Target, a DUF503 domain-containing protein from a SAR202 cluster bacterium: MSESTNMHVGTCKIKLFLPMNLNLKGKRRIVKSLSEQIRSRFNVSVSEIENNELWKIATIGIAIISNKIIVLNQTFDQIFSFIESSNHDLNIISHDIEIIS

Starting binder, a nanobody: QVQLQESGGGLVQAGGSLRLSCTYSGQIDRIWALGWFRQAPGKERETVATIQRRPGKTQYADAVKGRFTISRDNAKDTVYLEMNSLKPEDTAVYYCASLDVLPGGADEFNWGQGTQVTVSS

Predicted starting complex, target first:
């Protein structure tokens, strides 16, 4: 099998619960801070996606490129662990990984 | 959809205790978390306490830590809020809510109708 012969793009949507957040300004501050932390530690692109009406819910999108699918999945797992270990009032509800080759 | 019904509100003297109950029904398998929220006149609705359905992790607003306890009874599909050492500033309409996670769909908060808690001096 020749997985390394292709360009692979991994995307991940991470849905977050912010139970103590009160308003839109607070949500934006939390998401900005988290996005900056992720960008500083991982070679990835990060942005808030899915503008929902629920200020206690945020969705971020992450994109990574590699010539190996295993690297994409390993990086996403490291990011999940980072989020859970670094952010005491932030909970991951779910994530959805897609690989584009 | 999830339906929620609160009970147990009322009038209590400062320093007193009260227990709120909330029964939930419907598509309860979609519930990711349950919570108690409150809204006093002229203020935004604020989170009091939440409990994740699994593994049962609880979180509390700073103003109620050490005084309030959220718990649930899965056999009765009921979530509780034990409120101790009540203060006049705890006066509010208290709402039960669920956060439902829908695969491929929009996440949803479902709200009860609310129950009044009044704490007198």
């Amino acid at each position: 099998m020749s997985e390394s012969t292709n360009m692979h793009v991994g995307t991940c949507k991470i849905k977050l619960f912010l139970p103590m957040n009160l308003n839109l300004k607070g949500k934006r501050r939390i998401v900005k801070s988290l996005s900056e932390q992720i960008r500083s530690r991982f070679n990835v692109s990060v942005s808030e996606i899915e503008n929902n009406e629920l200020w206690k819910i945020a969705t971020i999108g992450i994109a990574i490129i590699s010539n190996k699918i295993i690297v994409l999945n390993q990086t996403f797992d490291q990011i999940f662990s980072f989020i859970e270990s670094s952010n005491h009032d932030l909970n991951i509800i779910s994530h959805d990984i897609e690989i584009i080759s | 959809q999830v339906q929620l019904q609160e009970s147990g509100g009322g009038l209590v003297q400062a320093g007193g205790s009260l227990r709120l109950s909330c029964t939930y029904s419907g598509q309860i398998d979609r519930i990711w978390a349950l919570g108690w929220f409150r809204q006093a006149p002229g203020k935004e609705r604020e989170t009091v306490a939440t409990i994740q359905r699994r593994p049962g992790k609880t979180q509390y607003a700073d103003a109620v830590k050490g005084r309030f306890t959220i718990s649930r009874d899965n056999a009765k599909d009921t979530v509780y809020l034990e409120m101790n050492s009540l203060k006049p500033e705890d006066t509010a309409v208290y709402y039960c809510a669920s956060l439902d996670v829908l695969p491929g769909g929009a996440d949803e908060f479902n709200w009860g109708q609310g129950t009044q808690v009044t704490v007198s001096s």

The site spans strand residues of the target, including K15, F17, I57, N91 and I93, and loop residues such as P19, M20 and K56. Numbering runs sequentially along each chain, without an antibody scheme. All structures and binding effects here are computed, not measured. Each design is made from, and compared with, the best so far, called the working design.

## Design 1

What is T50E+V101Y likely to do to binding?

Prediction: Likely diminish it greatly. The binder's T50 (CDR2) starts against target F17, and its V101 (CDR3) against target I93. The variant has no reliable docked structure. Charge beside an aromatic ring or added bulk at 101 could be responsible.

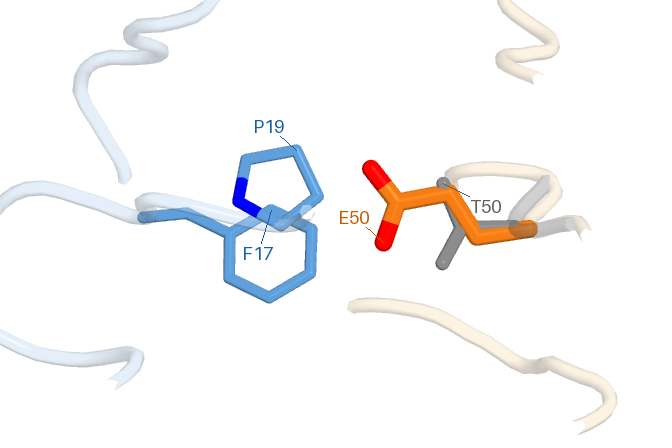
T50E laid onto the earlier pose near F17 and P19, with the old side chain gray, the new one orange and target residues blue. Here and below, any dashes link polar atoms that lie close in one sampled model; a bond that most other predictions lack is treated as absent in the text.

## Design 2

Does Q59Y+F109I bring about stronger binding than the working design's?

Prediction: No, binding weakens sharply. The binder's Q59 (CDR2) hydrogen-bonds to target N91, and its F109 (CDR3) rests on target K56. The edits remove an amide and an aromatic ring, but without a dependable model of the complex, neither can be singled out.

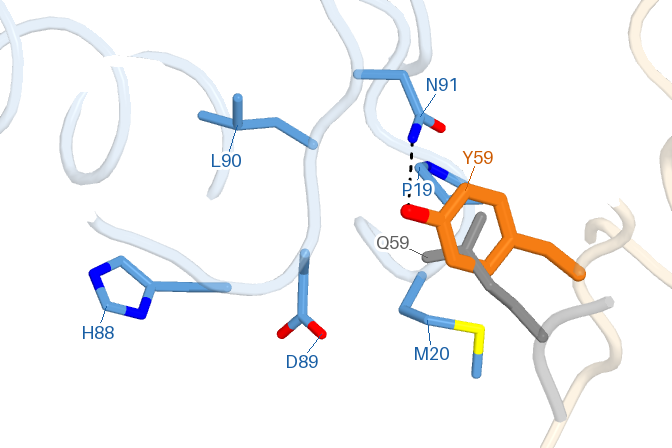
Q59Y near target P19, M20 and N91.

## Design 3

If we swap in L99P, does the binder hold onto the target any differently?

Prediction: Yes, it loses much of its hold. Leucine at this CDR3 position lies against target F17 and I57, and with proline no convincing pose emerges. Proline has less reach and constrains the backbone, either of which could disrupt this hydrophobic contact.

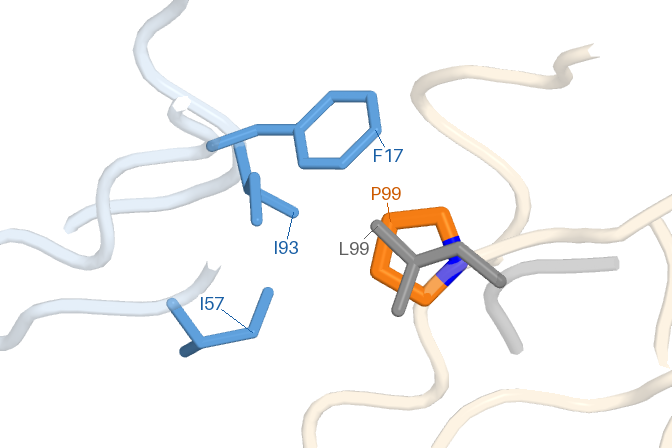
L99P beside target F17, I57 and I93.

## Design 4

Is binding stronger or weaker with G105F+D107S?

Prediction: Stronger. In CDR3, G105 only grazes target K15, whereas F105 spreads across target K13, I14, K15, T59, H95 and D96. S107 still touches K15 but gives up the aspartate's salt bridge. Elsewhere, binder W32 gains target N91 and binder V101 leaves target I93. Burying a broad ring plausibly outweighs the lost charge pair, though the edits are not separated. Both are carried forward.

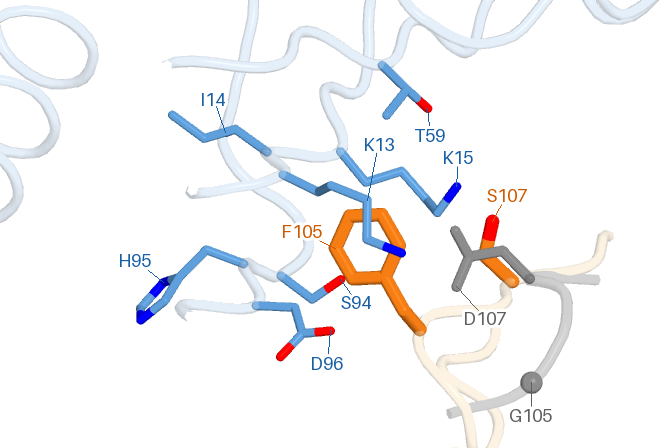
G105F+D107S near target K13, K15, T59 and H95, with the old binder laid onto the new pose.

## Design 5

How does L99D+F109R alter the way the binder recognises the target?

Prediction: Recognition worsens greatly. In the working design, both CDR3 residues sit on target F17 and I57, and L99 also reaches I93. The variant cannot be placed with confidence, probably because charges are costly to bury against this nonpolar patch.

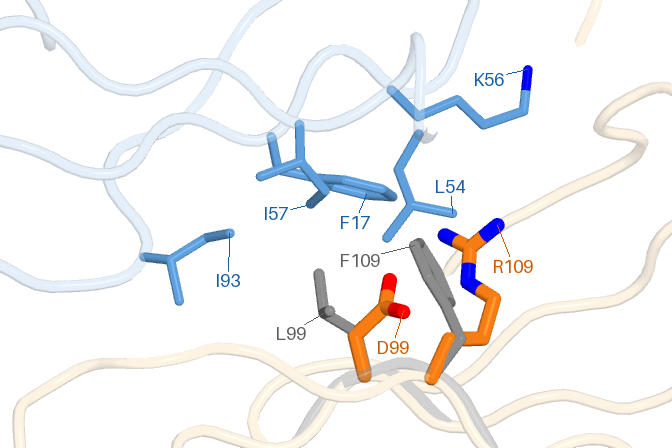
L99D+F109R laid onto the earlier pose near target F17, I57 and I93.

## Design 6

Is W32Y+F105G a gain, a loss or neutral for binding?

Prediction: Loss. In CDR1, tyrosine keeps tryptophan's contacts with target F17 and I93, loses N91, and adds I92, including a hydrogen bond to its backbone. G105 trades the ring's broad footprint for a backbone hydrogen bond to target K15. That lost packing is the likelier cause, although W32Y may contribute.

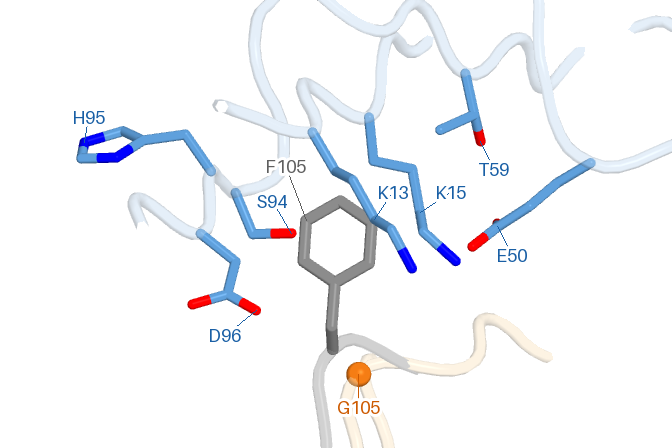
F105G near target K13, K15, T59 and H95.

## Design 7

What is W32F+Q52I likely to do to binding?

Prediction: Likely enhance it. F32 retains target F17, N91 and I93 and adds I92. In CDR2, I52 replaces a hydrogen bond to target N91 with packing against N91 and F17. Binder A33 now meets target F17, binder T50 meets target P19, and binder K57 hydrogen-bonds to the backbone of target H88, while framework F37 leaves target K56. The pair appears to enclose F17 in a closer nonpolar fit, and both edits are kept.

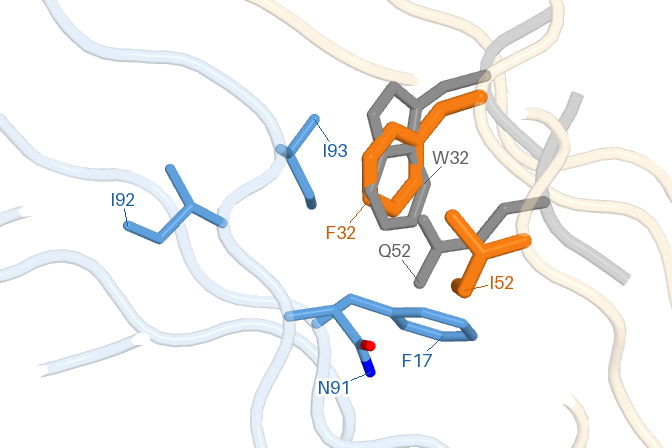
W32F+Q52I against target F17, N91, I92 and I93.

## Design 8

Does A106E bring about stronger binding than the working design's?

Prediction: No, binding is about the same. Alanine and glutamate at this CDR3 position both just brush target K15. No salt bridge appears, so a nearby opposite charge seems insufficient in itself. A106 stays.

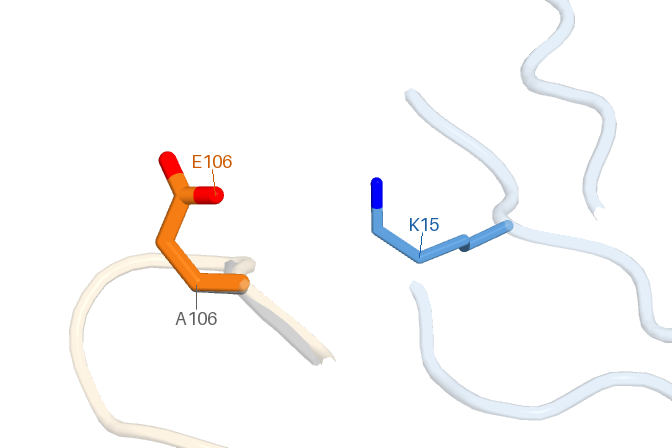
A106E near target K15.

## Design 9

With T50N swapped in, does the binder hold on any differently?

Prediction: Yes, it holds less well. Threonine touches target F17 and P19, while asparagine keeps only P19, although binder F37 regains target K56. Threonine's compact, partly nonpolar side chain may suit these rings better than a polar amide.

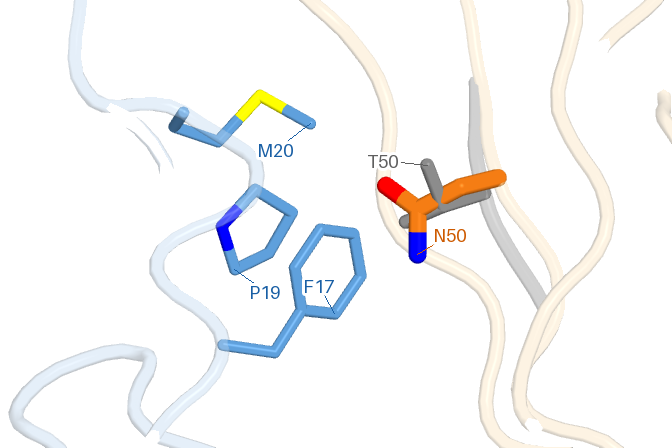
T50N beside target F17, P19 and M20.

## Design 10

Is binding stronger or weaker with Q59I?

Prediction: Weaker. Glutamine lies against target P19 and hydrogen-bonds to N91. Isoleucine keeps P19 and adds M20 but cannot make that bond. The extra nonpolar contact apparently fails to repay the loss.

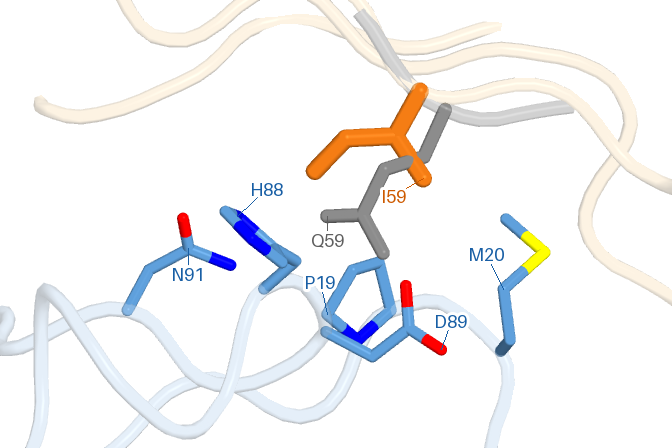
Q59I near target P19, M20 and N91.

## Design 11

How does A33M+L99Y alter recognition of the target?

Prediction: Recognition becomes much worse. A33 in CDR1 touches target F17, but methionine finds no stable partner. Y99 keeps target I57 and I93 and loses F17. Binder F109 also leaves F17, binder T50 leaves target P19, and binder K57 loses its bond to target N91. Such widespread losses suggest that one or both larger side chains disturb the fit around F17.

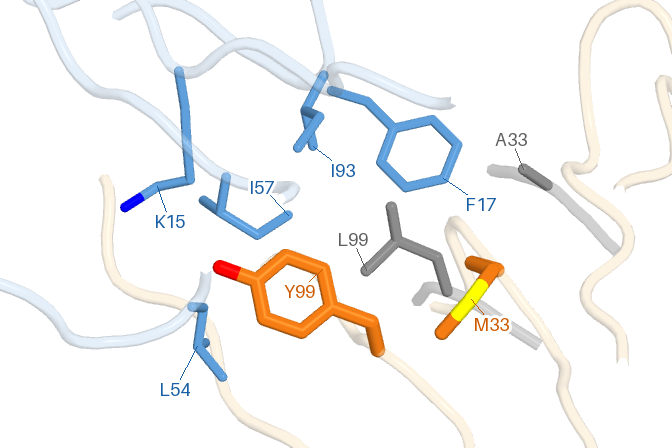
A33M+L99Y near target F17, I57 and I93.

## Design 12

Is L99V a gain, a loss or neutral for binding?

Prediction: Loss. Leucine spans target F17, I57 and I93, whereas valine reaches only F17. Binder F37 regains target K56 without making up the difference. Valine is also hydrophobic, so length and shape seem to matter here.

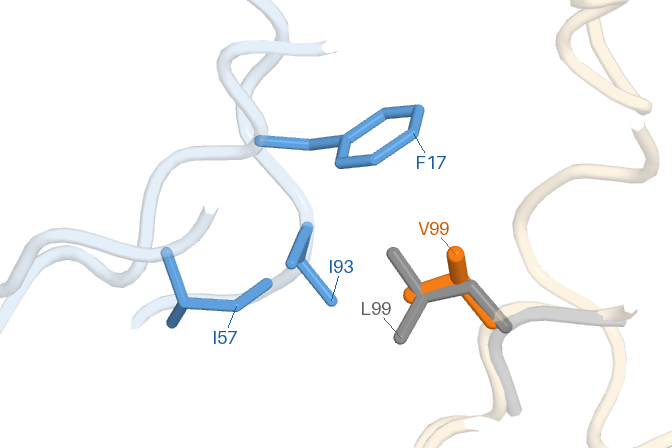
L99V beside target F17, I57 and I93.

## Design 13

What is S107L+F109L likely to do to binding?

Prediction: Likely diminish it. S107 now hardly meets target K15, while L107 lies against K15, I57 and I93. L109, however, loses the ring's contacts with target F17 and I57. Binder F105 exchanges target T59 for S94, binder L99 leaves target I57, and framework T47 loses its hydrogen bond to target K56. The losses at 109 and elsewhere may outweigh the new packing at 107.

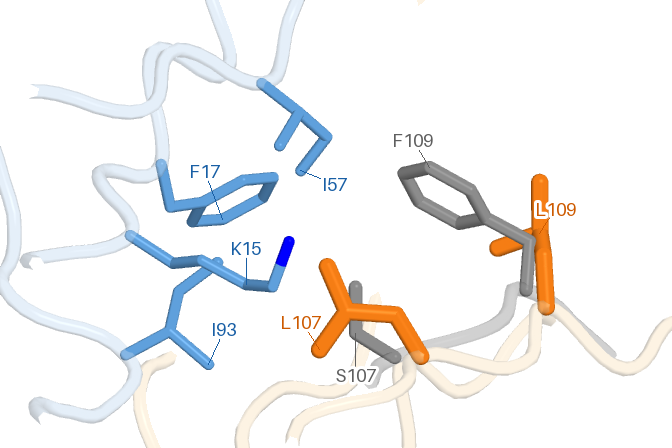
S107L+F109L near target K15, F17, I57 and I93.

## Design 14

Does S107V bring about stronger binding than the working design's?

Prediction: Yes, stronger binding results. Where serine makes scant contact, valine nestles against target K15, I57 and I93, probably covering the isoleucines and the lysine's hydrocarbon stem. Binder F37 gains target K56 and binder F105 gains target S94, while binder L99 gives up target I93. Leucine reaches the same partners in design 13, which points toward F109L as the liability there. V107 is carried forward.

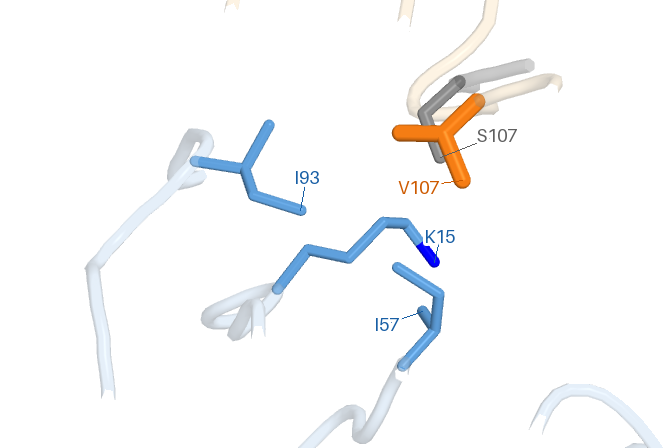
S107V against target K15, I57 and I93.

## Design 15

If we swap in L99T, does the binder hold on any differently?

Prediction: Yes, it loses a great deal of its hold. Leucine bridges target F17 and I57, but threonine touches only F17. It falls short as valine does, and its hydroxyl in nonpolar surroundings may add a further cost.

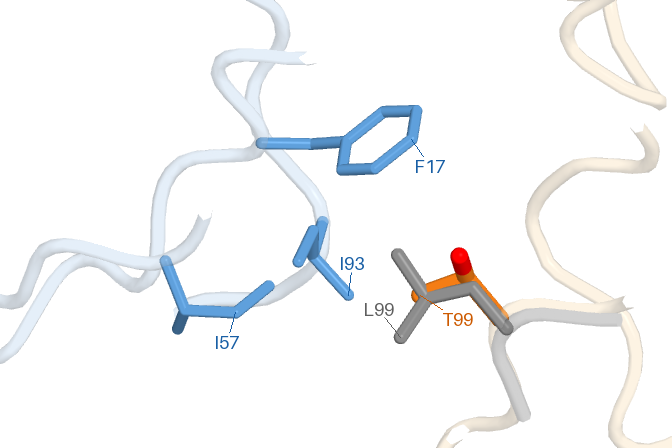
L99T beside target F17, I57 and I93.

## Design 16

Is binding stronger or weaker with F32S+V107Y?

Prediction: Weaker. F32 covers target F17, N91, I92 and I93, of which serine keeps only I93. Y107 retains target K15 and I57 but exchanges I93 for L54. Binder L99 picks up target I93, and binder V101 picks up target S94. Losing the ring at 32 is a plausible cause, though the tyrosine may share the blame.

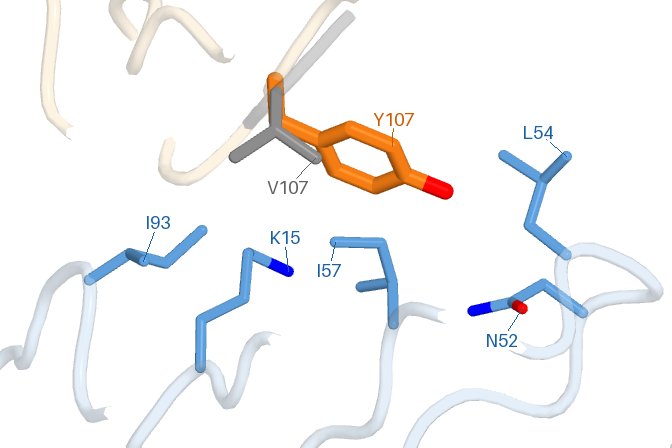
V107Y near target K15, L54, I57 and I93.

## What this target wants

The best overall is design 14, which differs from the start by W32F+Q52I+G105F+D107V. It has a confidently modelled interface and is predicted to bind far better than the starting nanobody.

Final sequence: QVQLQESGGGLVQAGGSLRLSCTYSGQIDRIFALGWFRQAPGKERETVATIIRRPGKTQYADAVKGRFTISRDNAKDTVYLEMNSLKPEDTAVYYCASLDVLPGFAVEFNWGQGTQVTVSS

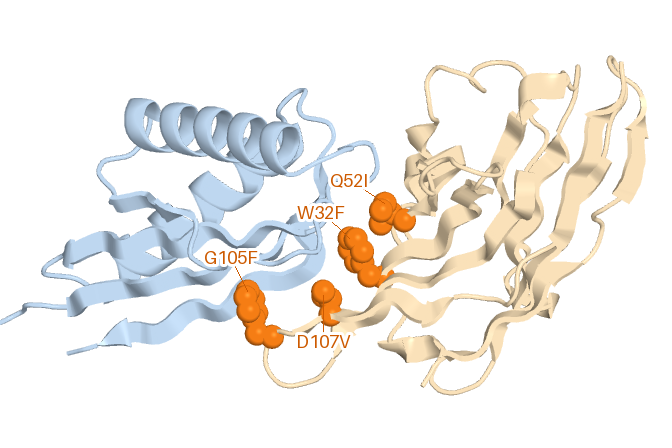
The final complex, with the target pale blue, the binder pale orange and side chains that differ from the start as orange spheres.

The predictions favor close nonpolar packing around target F17, I57 and I93, supplied by binder F32, A33, I52, L99, V107 and F109. Leucine at 99 outperforms every replacement tried, and valine at 107 improves on serine. Evidence from paired edits also supports aromatic rings at 32 and 109, isoleucine at 52, and a phenylalanine at 105 lying across the target's strands near K15 and H95.

Around that core, the predictions favor a compact threonine at binder position 50 beside target P19, and a glutamine at 59 that hydrogen-bonds to target N91. Binder K57 also bonds to N91, while framework F37 and T47 meet target K56, though none of these three is tested by an edit.

The changes to avoid, on these predictions, are putting charge against the hydrophobic patch, shortening or enlarging L99, crowding target F17, and trading away the Q59 hydrogen bond. Near target K15, packing appears more useful than adding a negative charge.